Editing a nanobody against a PhnB-like protein

The target is a PhnB-like domain-containing protein, and the sequence used may cover only one domain of it. The binding site spans several strands, neighbouring loops and a bit of helix. All structures and outcomes here come from computation, not measurement.

Target sequence: MSSKVQPYLFFDGRAEEAAEFYKTALGAQVGAMLRYRDGPKDAGPGCGPAVINQDKIMHMALQIGDAVIMGSDGEAKGKTEFKGFGLSLNVANAAECDKTMEKLAEGGQINMPPSQTFFSERFGMVTDKFGVMWMVIAGPKE

Starting nanobody: QVQLQESGGGLVQAGGSLRLSCAASGNTSDGDNMGWYRQAPGKEREFVAAIYGNGSTSYADSVKGRFTISRDNAKNTVYLQMNSLKPEDTAVYYCASLDTPYWGQGTQVTVSS

Here is the predicted structure of the unmutated complex.
């Protein structure tokens, strides 16, 4: 077995909303959702029934492109804090880059509009409505 | 990627028992945390039971005391023993990895009155 690294995102109450958003915006495949009421009763501090809305997501996995991205609602306090990282998504062409950027920007903010760069035919940066920063990249520069 | 295949479904009378199996193949390192979900006609898929890497288990309230999840790591297989079946247990039962978005194809369980 080899080691692998997978992103784990804490959506702080919005995990189910985020899964649906990525399904529609990015074609994400949504796996099983384990809610706090479904998990072990003695799961430790911050994970038990007494602390967290029982309908919120304790664990989920999504397939986006070739990657598995995991997530949960954590303590479900309603404040996502995604700082100091971004997720890079390669798409097939400039048109797909523009389309993906537009979908991700719904309720969010474009940080860099899509344009040609020295490393790509099309590149943009967008912070989605959950605060997750995405870099969308199409092709090498021709 | 892990591949999941359910088996053991069928038609059974109320009060009866069935044992479902979920065989994992391919990249089985993604099979440490496994669950059973079910979907009745016209309803959303719902949680039934999970078994975790440390051997602990959890169950939906509707099946506690009647269903038991277990695992044979040598065979990469997870089981769901279903006892005291009720017509309300009629559904397609799906095996799932909790750590990846992979589902089995499902196995039909039909409980008649």
């Amino acid at each position: 077995m080899s080691s692998k690294v997978q992103p784990y995102l804490f959506f702080d109450g919005r995990a189910e909303e985020a899964a649906e958003f990525y399904k529609t915006a990015l074609g994400a495949q949504v796996g099983a959702m384990l809610r706090y009421r479904d998990g072990p009763k003695d799961a430790g501090p911050g994970c038990g029934p007494a602390v967290i809305n029982q309908d919120k997501i304790m664990h989920m996995a999504l397939q986006i492109g070739d990657a598995v991205i995991m997530g949960s609602d954590g303590e479900a306090k309603g404040k996502t804090e995604f700082k100091g990282f971004g997720l890079s998504l390669n798409v097939a062409n400039a048109a797909e880059c523009d389309k993906t950027m537009e979908k991700l920007a719904e309720g969010g903010q474009i940080n860099m509009p899509p344009s040609q760069t020295f490393f790509s035919e099309r590149f943009g940066m967008v912070t989605d409505k959950f605060g997750v920063m995405w870099m969308v990249i199409a092709g090498p520069k021709e | 990627q892990v591949q999941l295949q359910e088996s053991g479904g069928g038609l059974v009378q109320a009060g009866g028992s069935l044992r479902l199996s979920c065989a994992a193949s391919g990249n089985t390192s993604d099979g440490d945390n496994m669950g059973w979900y079910r979907q009745a006609p016209g309803k959303e898929r719902e949680f039934v039971a999970a078994i975790y890497g440390n051997g602990s288990t959890s169950y939906a309230d509707s099946v506690k005391g009647r269903f038991t999840i277990s695992r044979d790591n040598a065979k990469n297989t997870v089981y769901l023993q279903m006892n005291s079946l009720k017509p309300e247990d009629t559904a397609v039962y799906y095996c799932a990895s909790l750590d990846t978005p992979y589902w089995g194809q499902g196995t039909q369980v039909t409980v008649s009155s």

Residues are numbered sequentially along each chain, not by an antibody scheme. Edits always refer to the nanobody, which starts as the current lead.

The first design is p.Thr28Gly/p.Ser58Tyr/p.Tyr102Thr. Thr28 in CDR1 has no stable contact. Ser58 in CDR2 hydrogen-bonds to the backbone of target Asp38 and lies against Gly39 and Pro40, while Tyr102 in CDR3 hydrogen-bonds to target Gln63. The design ranks far lower and cannot be placed reliably. A ring at 58 may crowd the target's backbone, though the edits cannot be separated.

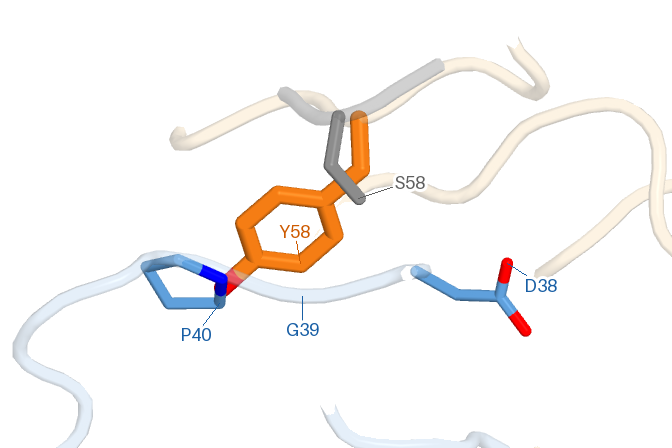
The edit p.Ser58Tyr near target Asp38, Gly39 and Pro40, with the old side chain gray, the new one orange and target residues blue. These views use one predicted model apiece and draw its polar contacts as dashes; some don't hold up in repeat predictions, and the text doesn't count them.

Next comes p.Tyr52Trp/p.Leu98Tyr. Tyr52 in CDR2 rests on target Leu34 and Pro40, and the backbone of Leu98 in CDR3 hydrogen-bonds to target His59. The predicted effect is neutral, so the current lead stays. Trp52 keeps its partners and adds Gly39, while Tyr98 keeps the bond and reaches target Ala32 and Leu34. Both sites seem to accept aromatic rings.

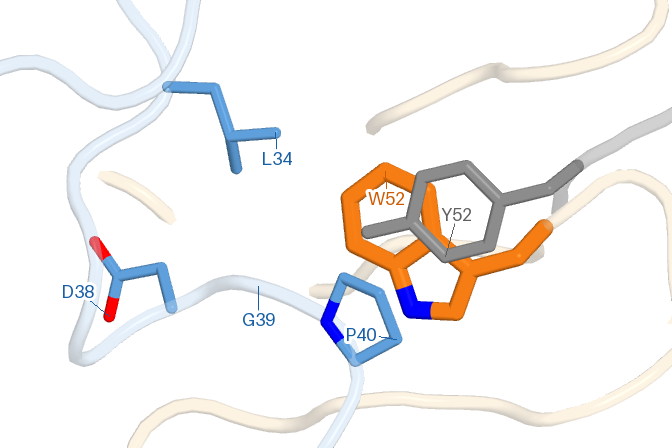
The edit p.Tyr52Trp beside target Leu34, Asp38, Gly39 and Pro40.

In p.Ser29Tyr/p.Ser58Leu/p.Asp99Tyr, Ser29 has no lasting contact, Ser58 bonds to target Asp38, and Asp99 in CDR3 hydrogen-bonds to target His59. This design underperforms heavily in silico. Its binding geometry is uncertain; replacing small polar side chains with bulky ones may be the cause.

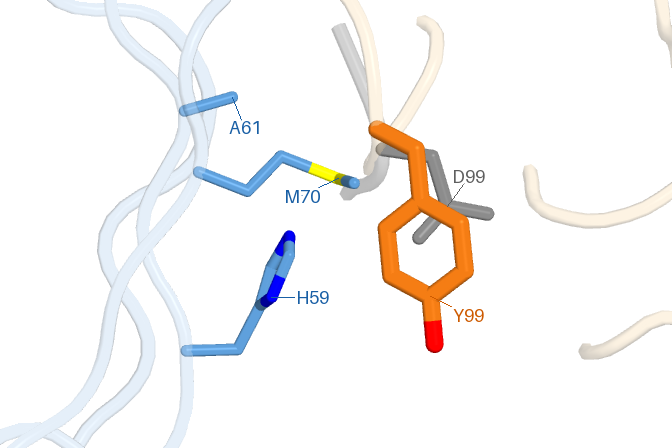
The edit p.Asp99Tyr near target His59, Ala61 and Met70.

The design p.Ser58Tyr/p.Ser97Tyr/p.Pro101Leu changes Ser58 along with CDR3's Ser97, which grazes target Ala32, and Pro101, which sits against target Ala61, Leu62, Gln63 and Val68. It is predicted to bind much worse, with no dependable placement. Every new side chain is larger, so crowding is plausible.

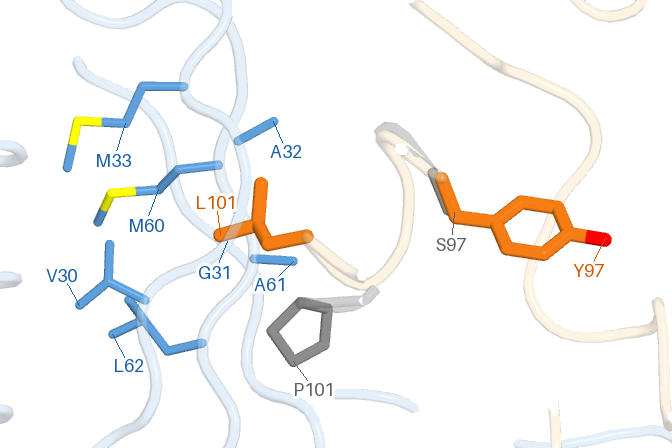
The edits p.Pro101Leu and p.Ser97Tyr, overlaid on the earlier pose, near target Ala32, Ala61 and Leu62.

With p.Thr28Leu/p.Tyr52Met/p.Pro101Ser, the design replaces the non-contacting Thr28, the ring on target Leu34 and Pro40, and the proline by target Leu62. The predicted effect is strongly negative, and no trustworthy complex emerges. Flexible methionine and polar serine may cover these largely nonpolar surfaces poorly.

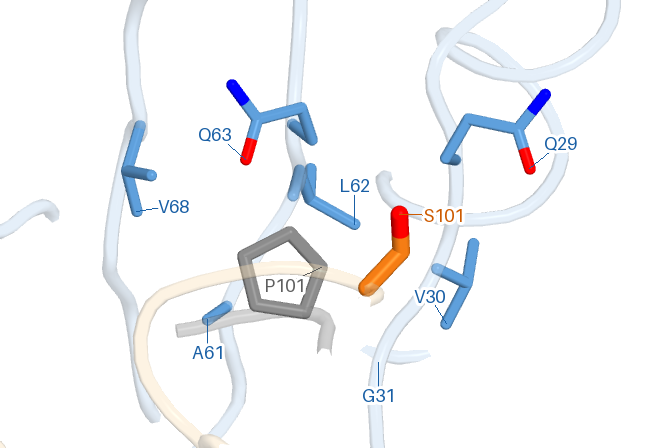
The edit p.Pro101Ser near target Ala61, Leu62, Gln63 and Val68.

The pair p.Ser56Asp/p.Asp99Ile alters Ser56 in CDR2, which brushes target Pro40, and Asp99, bonded to target His59. It ranks higher and becomes the current lead. Ile99 lies against His59 and bonds to it through the backbone, Asp56 comes near target Lys41, and Tyr52 gains a bond to the backbone of target Asp38. These gains may outweigh the losses, which include the salt bridge from nanobody Asp30 to target Lys4.

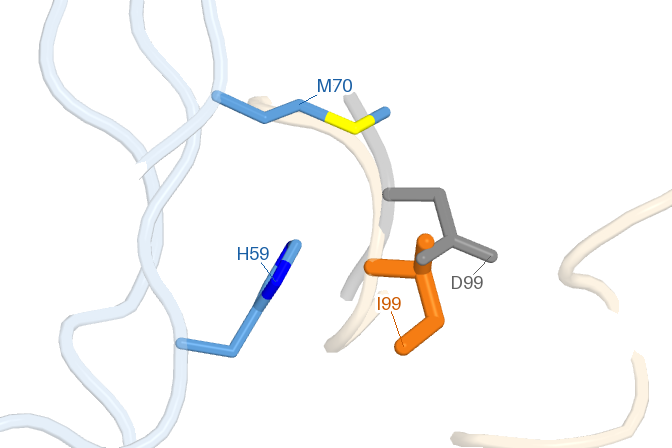
The edit p.Asp99Ile beside target His59 and Met70.

Then p.Tyr52Leu/p.Leu98Ser/p.Ile99Tyr replaces Tyr52 on the target's Leu34 to Pro40 stretch, Leu98, now only skimming target Ala32 and His59, and Ile99 against His59. The design ranks far lower. Its position on the target is unresolved, perhaps because nonpolar surface is lost at 52 and 98.

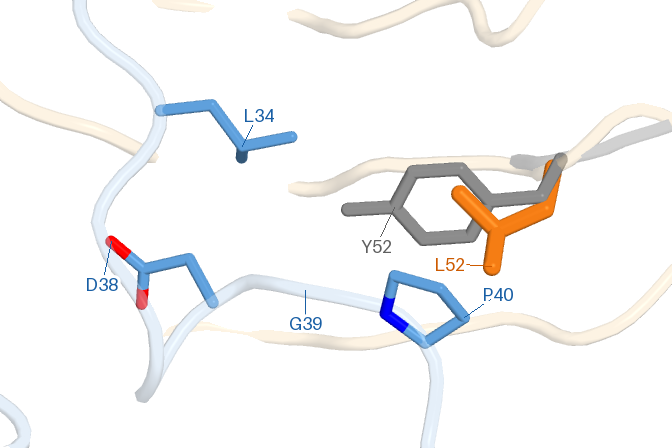
The edit p.Tyr52Leu, overlaid on the earlier pose, near target Leu34, Asp38, Gly39 and Pro40.

Within CDR3, p.Leu98Phe/p.Ile99Asp/p.Pro101Ala changes the loosely engaged Leu98, Ile99 on target His59, and Pro101 against target Ala61 to Gln63 and Val68. It outperforms the current lead in silico and replaces it. Phe98 covers target Ala32 and Leu34 and bonds to His59 through its backbone. Ala101 meets target Gln29, Leu62 and Gln63, with a backbone bond to Gln29. The restored Asp99 makes only light contact, and Asp30 regains its salt bridge. A ring at 98 and a freer backbone at 101 may together seat the loop better.

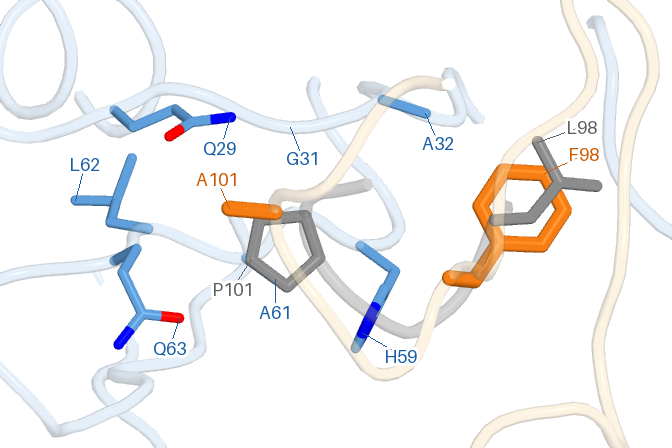
The edits p.Pro101Ala and p.Leu98Phe among target Gln29, Ala32, His59, Leu62 and Gln63.

The design p.Tyr52Trp/p.Ala101Phe changes Tyr52, on target Leu34 and Pro40, and Ala101, against target Gln29, Leu62 and Gln63. The predicted effect is sharply negative, leaving no credible pose. Since Trp52 was tolerated earlier, bulk at 101 is the likelier cause.

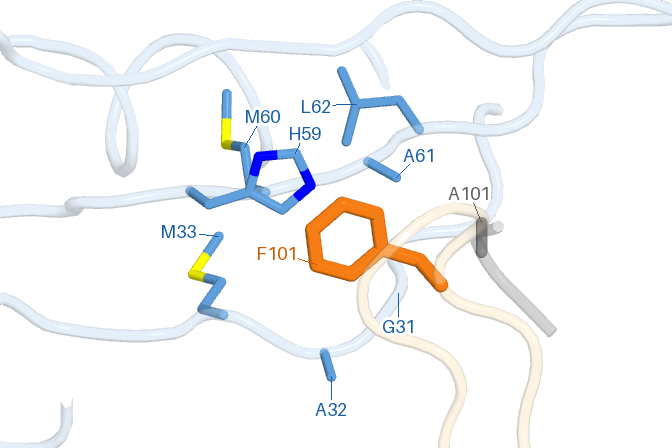
The edit p.Ala101Phe, overlaid on the earlier pose, near target Gly31, Ala32, Ala61 and Leu62.

In p.Ser58Tyr/p.Asp99Arg/p.Tyr102Arg, Ser58 bonds to target Asp38, Asp99 lightly meets target Gln6, Val68 and Met70, and Tyr102 now just grazes target Gln29. The design is predicted to bind far worse and has no settled placement. Crowding at 58 or the added positive charge could be responsible.

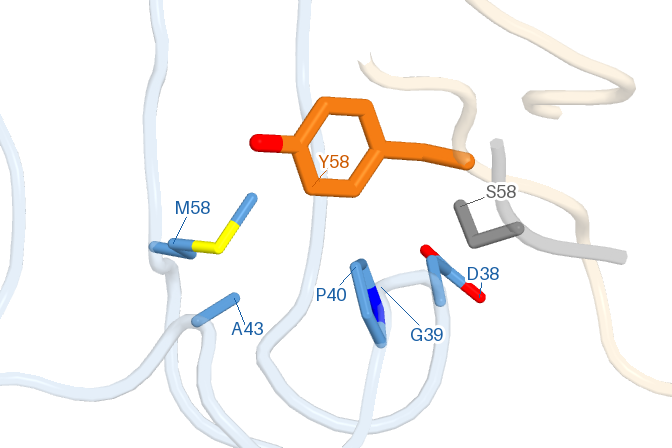
The edit p.Ser58Tyr near target Asp38, Gly39, Pro40, Ala43 and Met58.

Next, p.Asp30Ala/p.Tyr52Gln replaces the CDR1 partner of target Lys4 and the ring over target Leu34 and Pro40. It underperforms by a wide margin in silico. Ala30 makes no lasting contact, and Gln52 only skims Pro40. An earlier lead managed without the salt bridge, so the missing ring may matter more.

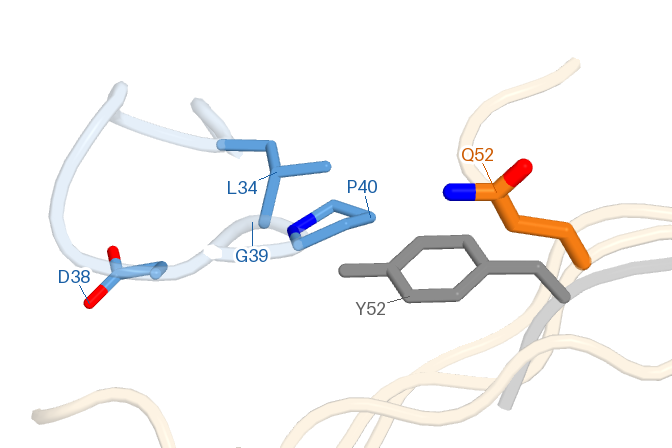
The edit p.Tyr52Gln near target Leu34, Asp38, Gly39 and Pro40.

The design p.Tyr52Ser/p.Asp99Thr changes that same ring and Asp99, at the fringe of target Gln6, Val68 and Met70. It ranks much lower. Ser52 loses hold of the target, Thr99 stays peripheral, and the Asp30 salt bridge disappears. Serine is probably too short to cover Leu34 and Pro40.

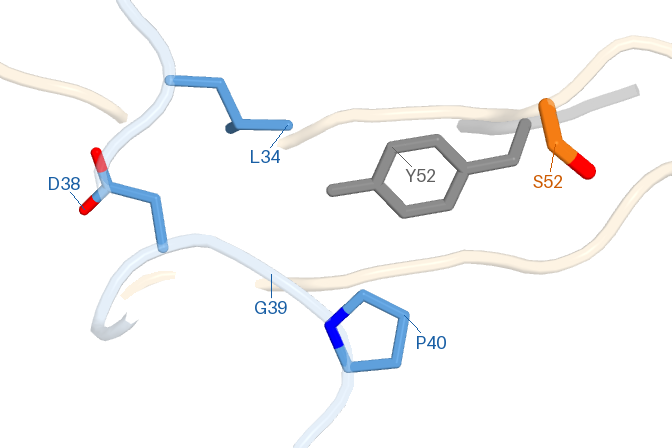
The edit p.Tyr52Ser near target Leu34, Asp38, Gly39 and Pro40.

With p.Ser58Asn/p.Ala101Thr, the edits fall on Ser58, by target Asp38 and Gly39, and Ala101, by target Gln29, Leu62 and Gln63. Binding is predicted to be much worse. Yet Asn58 bonds to the backbone of target Arg37, Asp38 and Gly39, and Thr101 adds target Gly31 and Ala61. Meanwhile the salt bridge goes and nanobody Phe47 leaves target Leu34, so the larger residues may shift the whole binder.

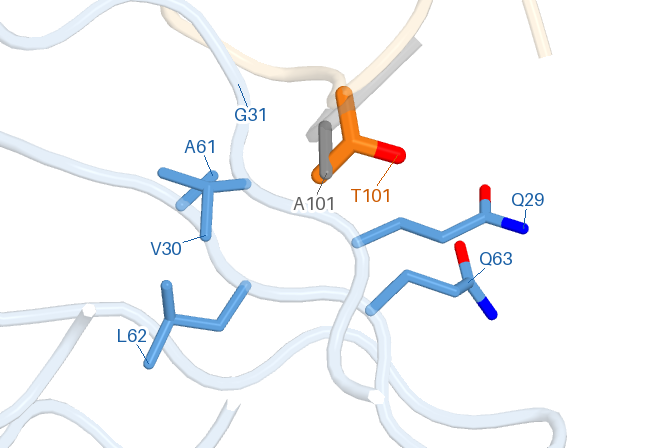
The edit p.Ala101Thr among target Gln29, Gly31, Ala61, Leu62 and Gln63.

The pair p.Asn54Asp/p.Tyr102Ala changes Asn54 in CDR2, which has no stable contact, and Tyr102, at the edge of target Gln29. The predicted effect is positive, making this the current lead. Neither new residue holds onto the target, so contacts do not explain the gain.

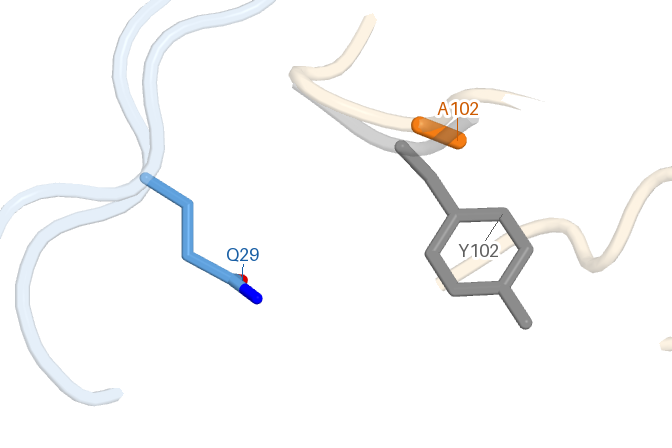
The edit p.Tyr102Ala near target Gln29.

In p.Ser58Ile/p.Thr100Asn, Ser58 bonds to target Asp38, and Thr100 in CDR3 brushes target Gly31, Ala61 and Val68. The design ranks lower. Asn100 keeps those light contacts, while Ile58 lies along target Asp38 to Lys41 without the hydrogen bond. Nanobody Tyr37 also loses its bond to the backbone of target Met33. Extra nonpolar contact apparently does not make up for these losses.

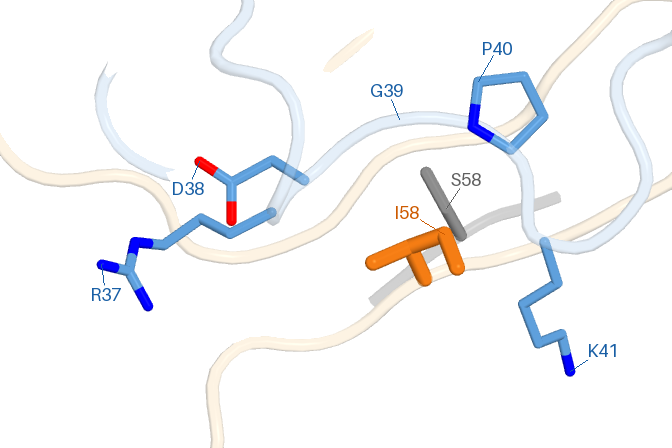
The edit p.Ser58Ile beside target Arg37, Asp38, Gly39, Pro40 and Lys41.

The best design overall carries p.Asn54Asp/p.Ser56Asp/p.Leu98Phe/p.Pro101Ala/p.Tyr102Ala. It ranks far higher than the start, and its interface is predicted with confidence.

Final nanobody: QVQLQESGGGLVQAGGSLRLSCAASGNTSDGDNMGWYRQAPGKEREFVAAIYGDGDTSYADSVKGRFTISRDNAKNTVYLQMNSLKPEDTAVYYCASFDTAAWGQGTQVTVSS

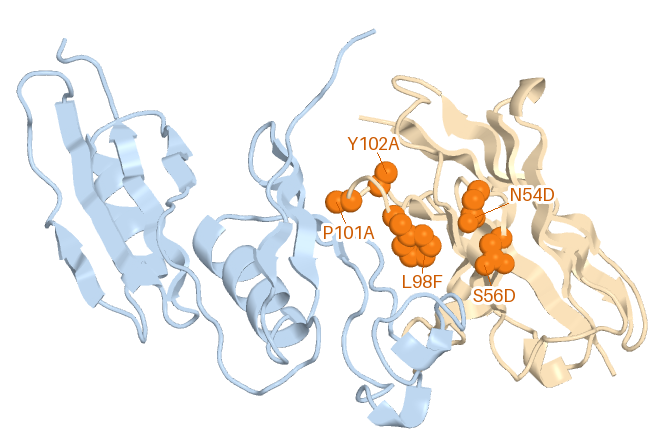
The final complex, with the target pale blue, the nanobody pale orange and side chains that differ from the start as orange spheres.

No edit was tested alone, so the lessons rest on patterns. The predictions favor aromatic rings at nanobody positions 52 and 98, covering target Leu34 and Pro40 on one side and Ala32 and Leu34 on the other. They favor a small hydroxyl at 58, bonded to the backbone of target Asp38, and a compact nonpolar residue at 101, against target Leu62 and Gln63. The unedited framework residues Tyr37, Phe47 and Trp103 hold the target's Val30 to Asp38 stretch, while nanobody Asp30 pairs with target Lys4. Position 99 accepts aspartate or isoleucine. Nanobody Asp56 and Lys64 remain near like charges, target Asp42 and Lys41 respectively, which may be a cost.

The predictions disfavor designs with a non-aromatic residue at 52, anything tried in place of serine at 58, tyrosine, arginine or threonine at 99, or a bulky or polar residue at 101, even when the replacement adds contacts.